# Substitutions in a minibinder against a DUF2147 protein

The target is a DUF2147 domain-containing protein from Rhizobiaceae.

Target sequence: MKLSVSATLGTAALFCALHGPVLANDSTYTDLDLDKCKTVASDDMGAIMLCSGYKDYQVHFAEGDLRQSVFYGPLDKKWQEQGFESFEPFNHVGAKIEWRLDGSGKPFAAILRWFLENVGPEGEPTEASTGQALVVSRVAQREDGLGCVVGYVDALANPNANEIARKIADEEARNFAGGHQEAVWHGKRGDKASEPTHVFPDGFPQQ

Starting binder: MTLIVSAALMPDGTFQVRVTDKETGKIEWYRLTPDELREKIKEAVKESGGNLEVFASNEEMEEILNSPELRGLRIKVKIPD

Predicted structure:
Amino acid sequence: MKLSVSATLGTAALFCALHGPVLANDSTYTDLDLDKCKTVASDDMGAIMLCSGYKDYQVHFAEGDLRQSVFYGPLDKKWQEQGFESFEPFNHVGAKIEWRLDGSGKPFAAILRWFLENVGPEGEPTEASTGQALVVSRVAQREDGLGCVVGYVDALANPNANEIARKIADEEARNFAGGHQEAVWHGKRGDKASEPTHVFPDGFPQQ
Amino acid sequence: MTLIVSAALMPDGTFQVRVTDKETGKIEWYRLTPDELREKIKEAVKESGGNLEVFASNEEMEEILNSPELRGLRIKVKIPD
Repeated sequence: MKLSVSATLGTAALFCALHGPVLANDSTYTDLDLDKCKTVASDDMGAIMLCSGYKDYQVHFAEGDLRQSVFYGPLDKKWQEQGFESFEPFNHVGAKIEWRLDGSGKPFAAILRWFLENVGPEGEPTEASTGQALVVSRVAQREDGLGCVVGYVDALANPNANEIARKIADEEARNFAGGHQEAVWHGKRGDKASEPTHVFPDGFPQQ
Repeated sequence: MTLIVSAALMPDGTFQVRVTDKETGKIEWYRLTPDELREKIKEAVKESGGNLEVFASNEEMEEILNSPELRGLRIKVKIPD
């Protein structure tokens, strides 16, 4: 009976399709190469740059007074012009961006390493004084233009720092209300994980 | 020569200070109390012949730059937006 075999296989296939694996979040990586960015504005001590990111999602880089700030995606103009999320010490970002992708391949969060140039014995930062933070950010989407930092991981104090950062991204980034929620450290925080700073655009609460 | 002074306030009330020679790119680092920073700025004004640029990126640096002992010195103050 061809109909009986087809109906049985069709029913089993439909049931398997209904209970098939849920697509998990995944990661892809891009390089942040400042030499390849477009300079939007610059002066003696800083610049605002627009860099390639992942597909249509660009990277907004800014530097001022030896501190750096990074936002991702089609960022709202007030955030592009007025937003600056960084750290109290002099600092710089690493060159490898981890993009967290949903089941459709859309980037919803980004993870980037910051080097925190804490004071050494004579003032100059040393390898021993330098902190490392994984900074988890929401990737701005066209519907809201909101990119912001959502959390931090001390990469020196946590052997599983990347796993913690992906957990923050997956659980918190999509609904994080930058400027209205406090981005916090997750896991252990060592003494080199220096204090974050936040400058939000006009119309947002200042922390 | 043009000198650039950048500073970061540390939790213990001292400053991490970076002095850059704008023409050569030479960098010098210091760990200074507020009083030592005032003296470093006066020295930098003299060494640069009045071509000193200082970033006033926080209230503590603004207080340093408004000190009576720095009054009248040629300092180009930069304020980040």

All structures and binding effects described here are computed predictions, and none has been measured.

## 1. Q16->L

The predicted effect of Q16->L is weaker binding than the starting design, which remains the baseline. In binder strand 2, Q16 rests against target F90 and V119 and hydrogen-bonds to the target backbone at E117 and G123. Leucine's side chain cannot make those bonds, which may explain the decline, though the mutant cannot be placed reliably on the target.

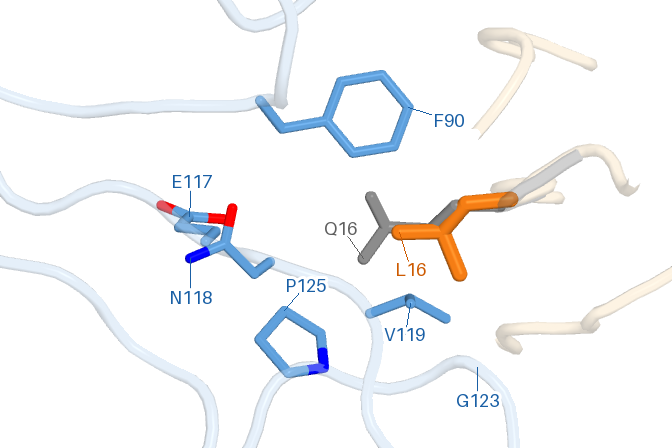
Q16->L overlaid on the earlier pose near target F90, E117, V119 and G123, with the old side chain gray, the new one orange and target residues blue. Throughout, dashed lines are the polar contacts of just the one model drawn; the description keeps to bonds found in a majority of the models.

## 2. W29->E + F55->I

Predicted affinity for W29->E + F55->I falls far below the baseline. Binder W29, in strand 3, lies against target F90, G123, E124 and P125, while binder F55, in strand 4, covers target M45 and D65. No dependable bound arrangement emerges. Losing both aromatic surfaces probably removes substantial packing, but their contributions cannot be separated.

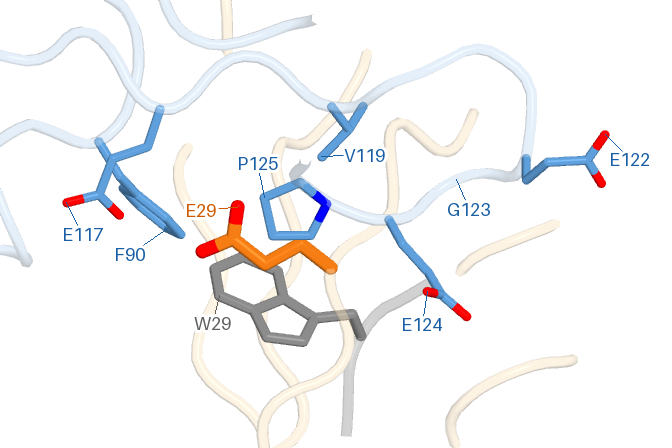
W29->E beside target F90, G123, E124 and P125.

## 3. Q16->K

The modelled interface after Q16->K is much less stable. Lysine replaces a neutral amide with a charge next to the target's hydrophobic F90 and V119, where shedding water could be costly. That is an inference from the baseline, because the mutant's binding geometry is uncertain.

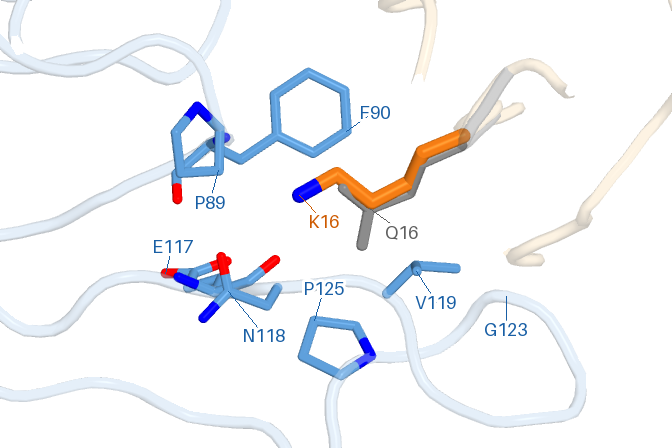
Q16->K overlaid on the earlier pose near target F90, E117, V119 and G123.

## 4. R31->V

The calculations indicate that R31->V strongly favors complex formation, and this mutant becomes the baseline. In binder strand 3, R31 leans on target V119, whereas valine only grazes target V119, E122 and G123. Extra packing therefore does not explain the gain. Valine's preference for strands may help, as may removing a bulky charged group from beside a hydrophobic residue.

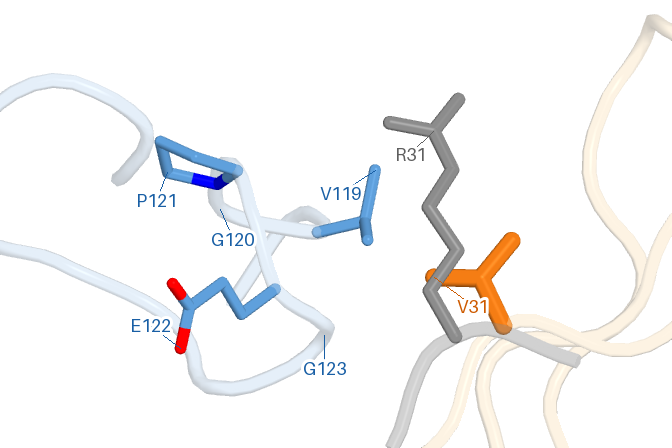
R31->V beside target residues V119 through G123.

## 5. F55->L

With F55->L, binding is expected to be compromised, so phenylalanine stays. In the current baseline, the binder's ring contacts target M45, G64 and D65. Leucine keeps M45 and D65 but loses G64. A flat ring probably covers the backbone around this glycine better than a branched side chain does.

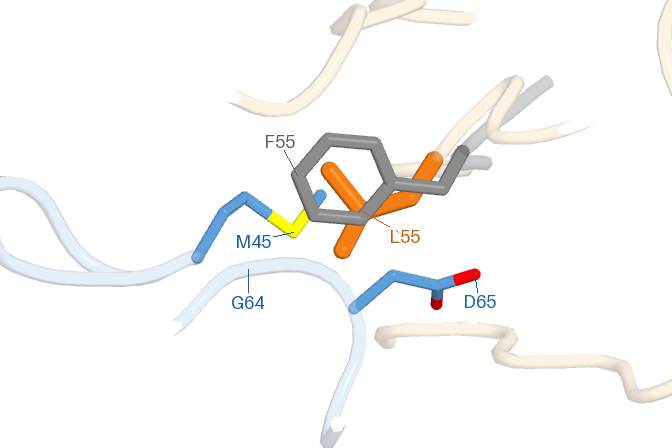
F55->L against target M45, G64 and D65.

## 6. M10->Y + F55->H

M10->Y + F55->H is predicted to make the binder less potent at binding, and the pair is dropped. In binder strand 1, Y10 keeps methionine's contact with target V119 and adds a hydrogen bond to its backbone. Binder H55 retains target M45 and D65 but, like leucine, loses G64.

Elsewhere, binder K78 switches its salt bridge from target D43 to D44, binder P80 gains target M45, and binder S6 loses target L66. The smaller, more polar ring at 55 is a reasonable suspect, although neither substitution is tested alone.

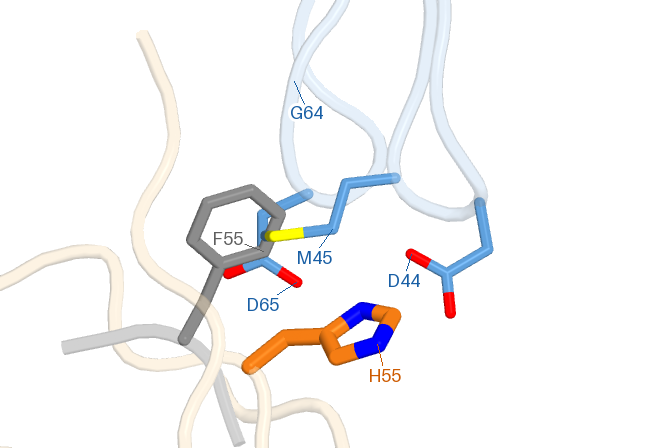
F55->H near target D44, M45, G64 and D65.

## 7. L9->A + V31->L

The expected effect of L9->A + V31->L is weaker binding, leaving the baseline unchanged. In binder strand 1, alanine gives up L9's faint contact with target E88. Binder L31 brushes target P121 as well as valine's neighbors, without settling firmly against any. These small contact changes do not clearly explain the decline.

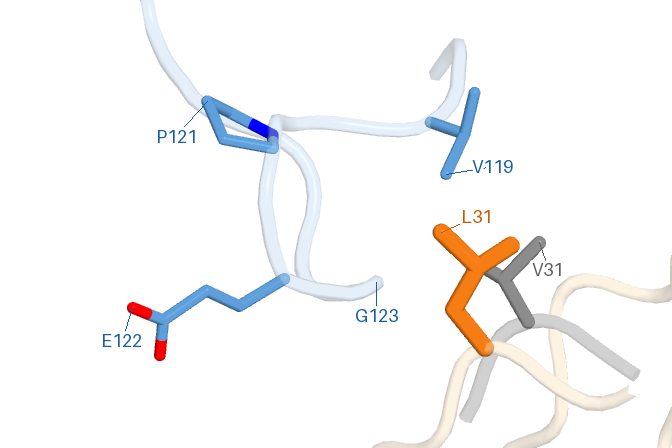
V31->L near target V119, P121, E122 and G123.

## 8. S6->M

Computed affinity for S6->M drops sharply from the baseline. S6, in binder strand 1, hydrogen-bonds to target D65 and sits against target L66 and F90. Methionine lacks the hydroxyl and is probably too large for this spot, although there is no trustworthy bound model in which to check for crowding.

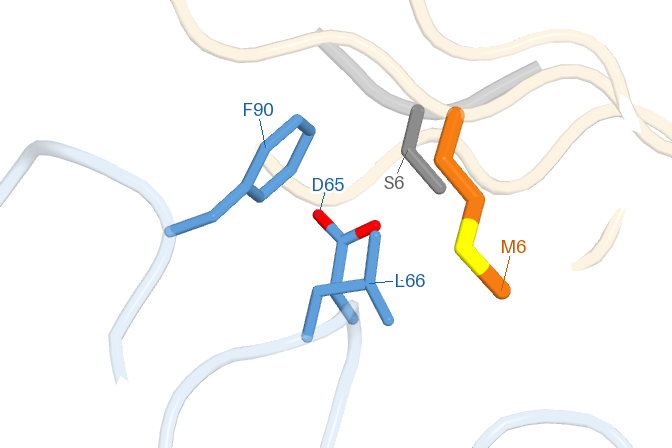
S6->M beside target D65, L66 and F90.

## 9. A7->T

The interface after A7->T is predicted to be more stable, and threonine joins the baseline. This position in binder strand 1 makes a backbone hydrogen bond to target R67 with either side chain, while binder Q16 loses its bond to target E117. The contacts do not account for the gain. Threonine's beta branching may steady the strand that presents S6 and A8 to the target.

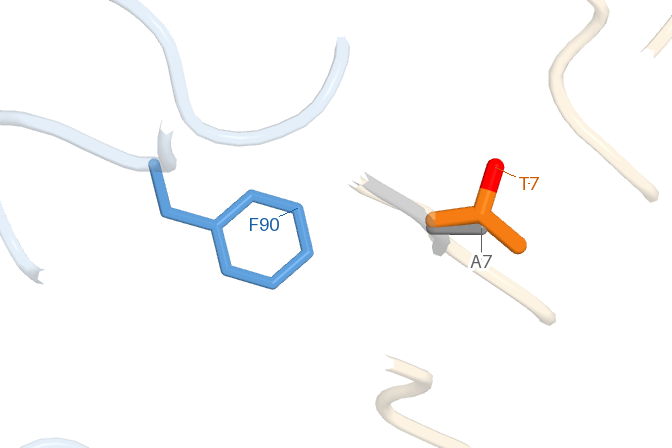
A7->T with target F90 nearby.

## 10. I4->M + Q16->V

The calculations indicate that I4->M + Q16->V disfavors complex formation, so neither is kept. In binder strand 1, I4 has no persistent contact in this baseline, and methionine only skims target D44. Binder V16 keeps target V119 but loses F90 and the hydrogen bond to G123.

Binder M10 and W29 also lose contact with target V119 and G123, respectively, although binder L9 gains a backbone bond to target E88. Together with the single substitutions at 16, this suggests that glutamine helps hold the target loop against the binder.

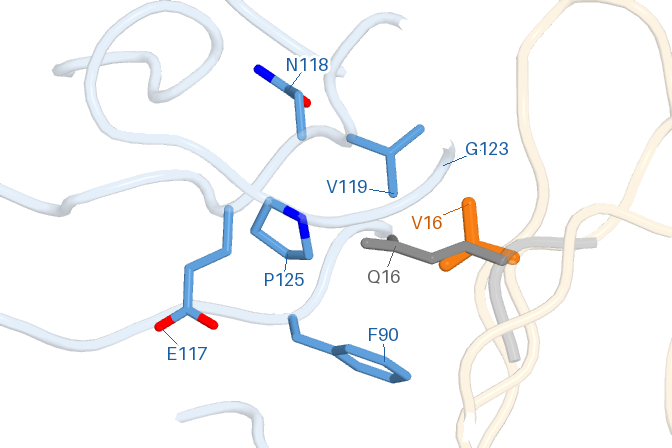
Q16->V near target F90, V119 and G123.

## 11. W29->K + Y30->N

With W29->K + Y30->N, modelled binding is severely compromised. In binder strand 3, tryptophan's broad contact with target F90, G123, E124 and P125 shrinks to a lysine grazing E124. Binder N30 loses tyrosine's light touch on target E122 and G123.

Binder V31 now meets target G123, but binder Q16 loses its bond there. Both mutants lacking W29 fare badly, which points toward the indole ring, though each carries a second substitution.

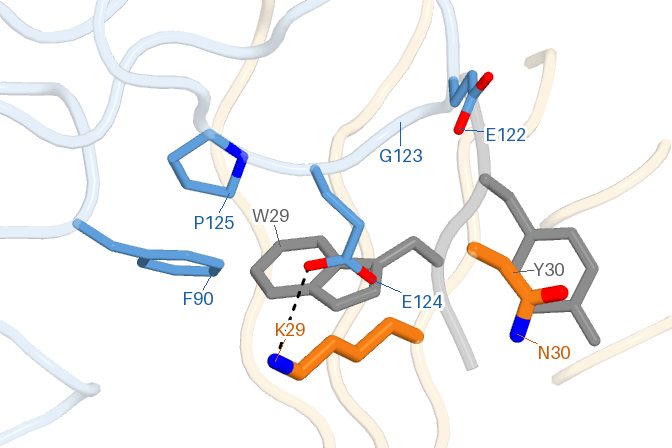
W29->K + Y30->N beside target F90 and E122 through P125.

## 12. Q16->F + E53->T

Q16->F + E53->T is expected to leave the binder far less potent at binding than the baseline. Threonine removes a negative charge in binder strand 4 near target D44, which could in principle relieve repulsion. Phenylalanine, however, adds bulk and cannot reproduce binder Q16's bond to target G123. The mutant has no convincing placement, and the effect of E53->T alone remains unknown.

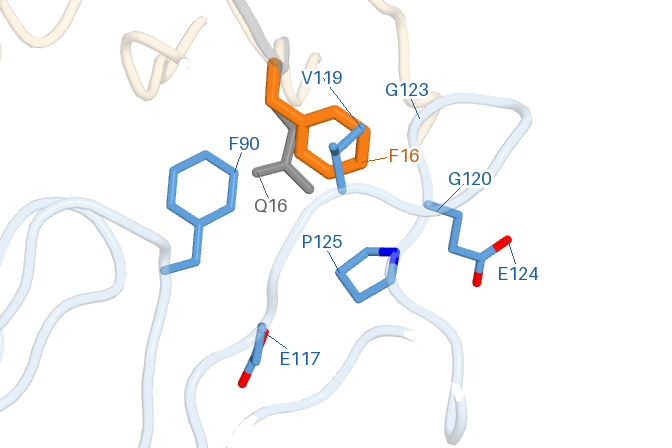
Q16->F overlaid on the earlier pose near target F90, V119 and G123.

## 13. Q16->D + V31->N

The predicted effect of Q16->D + V31->N is much weaker binding. Aspartate is shorter than glutamine, has no side-chain hydrogen-bond donor, and brings negative charge toward an already acidic target loop. Asparagine makes binder position 31 polar beside target V119. Either could hurt, and the complex is too uncertain to show new contacts.

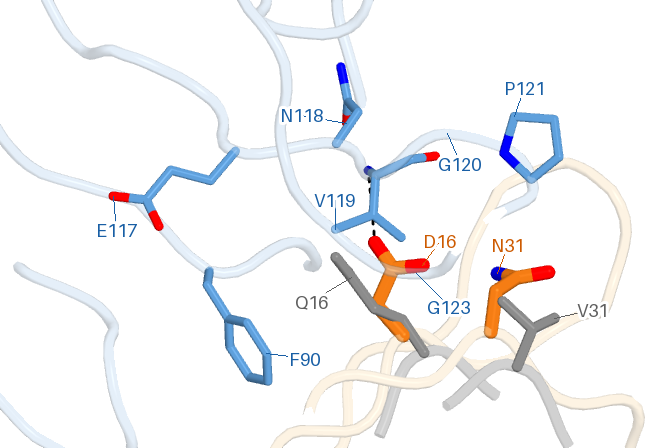
Q16->D + V31->N near target F90, E117, V119 and G123.

## 14. K78->R + D81->N

Predicted affinity for K78->R + D81->N improves on the baseline, and both carry forward. In binder strand 5, K78 forms a salt bridge with target D44. Arginine bridges both target D43 and D44 and also lies against M45, plausibly thanks to its broad guanidinium group.

At the binder's C terminus, N81 trades aspartate's contact with target F84 for a glancing one with target V199. Binder L9 gains a backbone bond to target E88, and binder P80 meets target G64. Arginine offers the more obvious explanation, but the gain belongs to the pair.

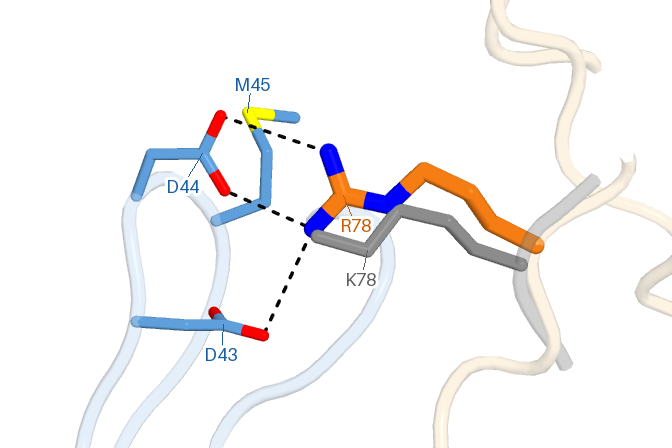
K78->R beside target D43, D44 and M45.

## 15. R78->E

The computed interface after R78->E is less stable, so arginine stays. Glutamate loses the salt bridges to target D43 and D44 and the contact with M45, and those acids may repel it. Binder L9 and N58 also lose their interactions with target E88, suggesting that the effect spreads across the interface.

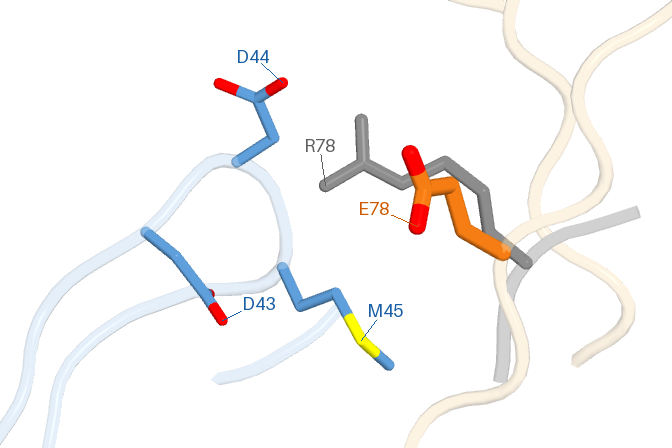
R78->E near target D43, D44 and M45.

## 16. R78->G

The calculations indicate that R78->G disfavors complex formation relative to the baseline. Glycine retains only a slight contact with target M45, and binder L9 and N58 again release target E88. New contacts from binder S6 to target L66 and binder E53 to target M45 do not compensate. Since a neutral replacement also suffers, losing arginine's interactions seems costly even without added repulsion.

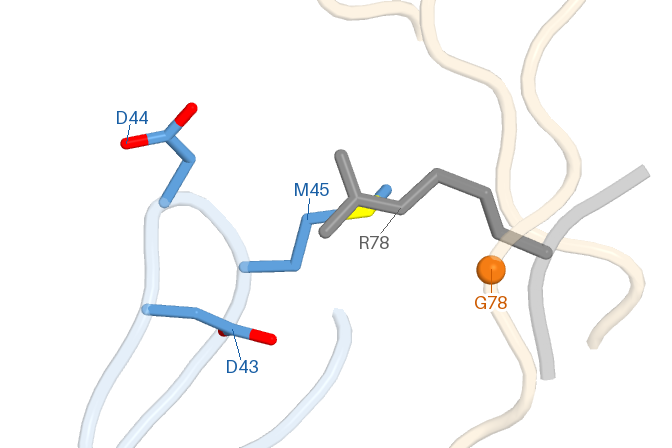
R78->G near target D43, D44 and M45.

## 17. L9->K + R74->P

L9->K + R74->P is predicted to make the binder more potent at binding, and both are kept. Binder K9 preserves leucine's backbone hydrogen bond and packing with target E88. Position 74, in a binder loop, has no lasting target contact before or after. The contacts leave the gain unexplained. Lysine might add attraction toward E88, or proline might stiffen its loop.

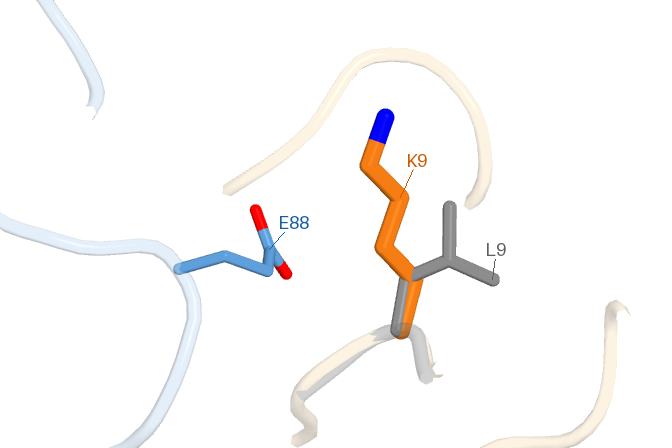
L9->K beside target E88.

## The resulting design and what the target wants

The best design combines A7->T + L9->K + R31->V + R74->P + K78->R + D81->N. It is predicted to bind far better than the start, with a confidently modelled interface.

Final binder: MTLIVSTAKMPDGTFQVRVTDKETGKIEWYVLTPDELREKIKEAVKESGGNLEVFASNEEMEEILNSPELRGLPIKVRIPN

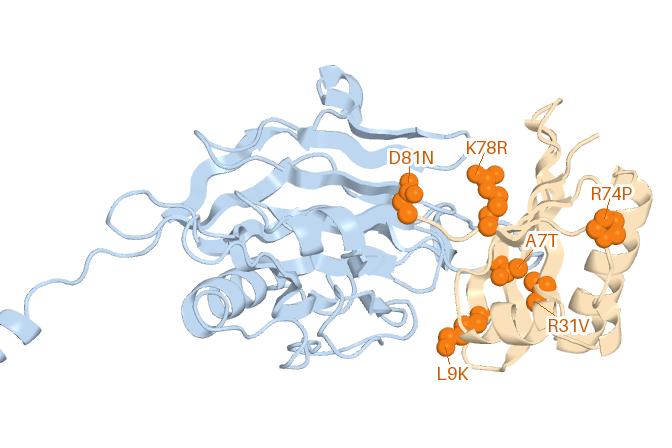
The whole final complex, with the target pale blue, the binder pale orange and side chains that differ from the start as orange spheres.

Around target F90 and the loop spanning V119 to P125, the predictions favor a broad aromatic at binder position 29 and glutamine at 16, which combines packing with a hydrogen bond to the target backbone. Every mutant with a hydrophobic or charged replacement for Q16 ranks lower. At nearby binder position 31, compact valine is strongly preferred to arginine.

Along binder strand 1, the models favor a small hydroxyl at 6 for target D65 and threonine over alanine at 7. Binder positions 7 and 9 make backbone bonds to target R67 and E88, respectively. Around target M45, the preference is for phenylalanine at binder position 55 and arginine at 78, which also pairs with target D43 and D44.

On the binder, the predictions argue against bulk at 6, charge at 16 or 29, smaller side chains at 55, and removing or reversing the positive charge at 78.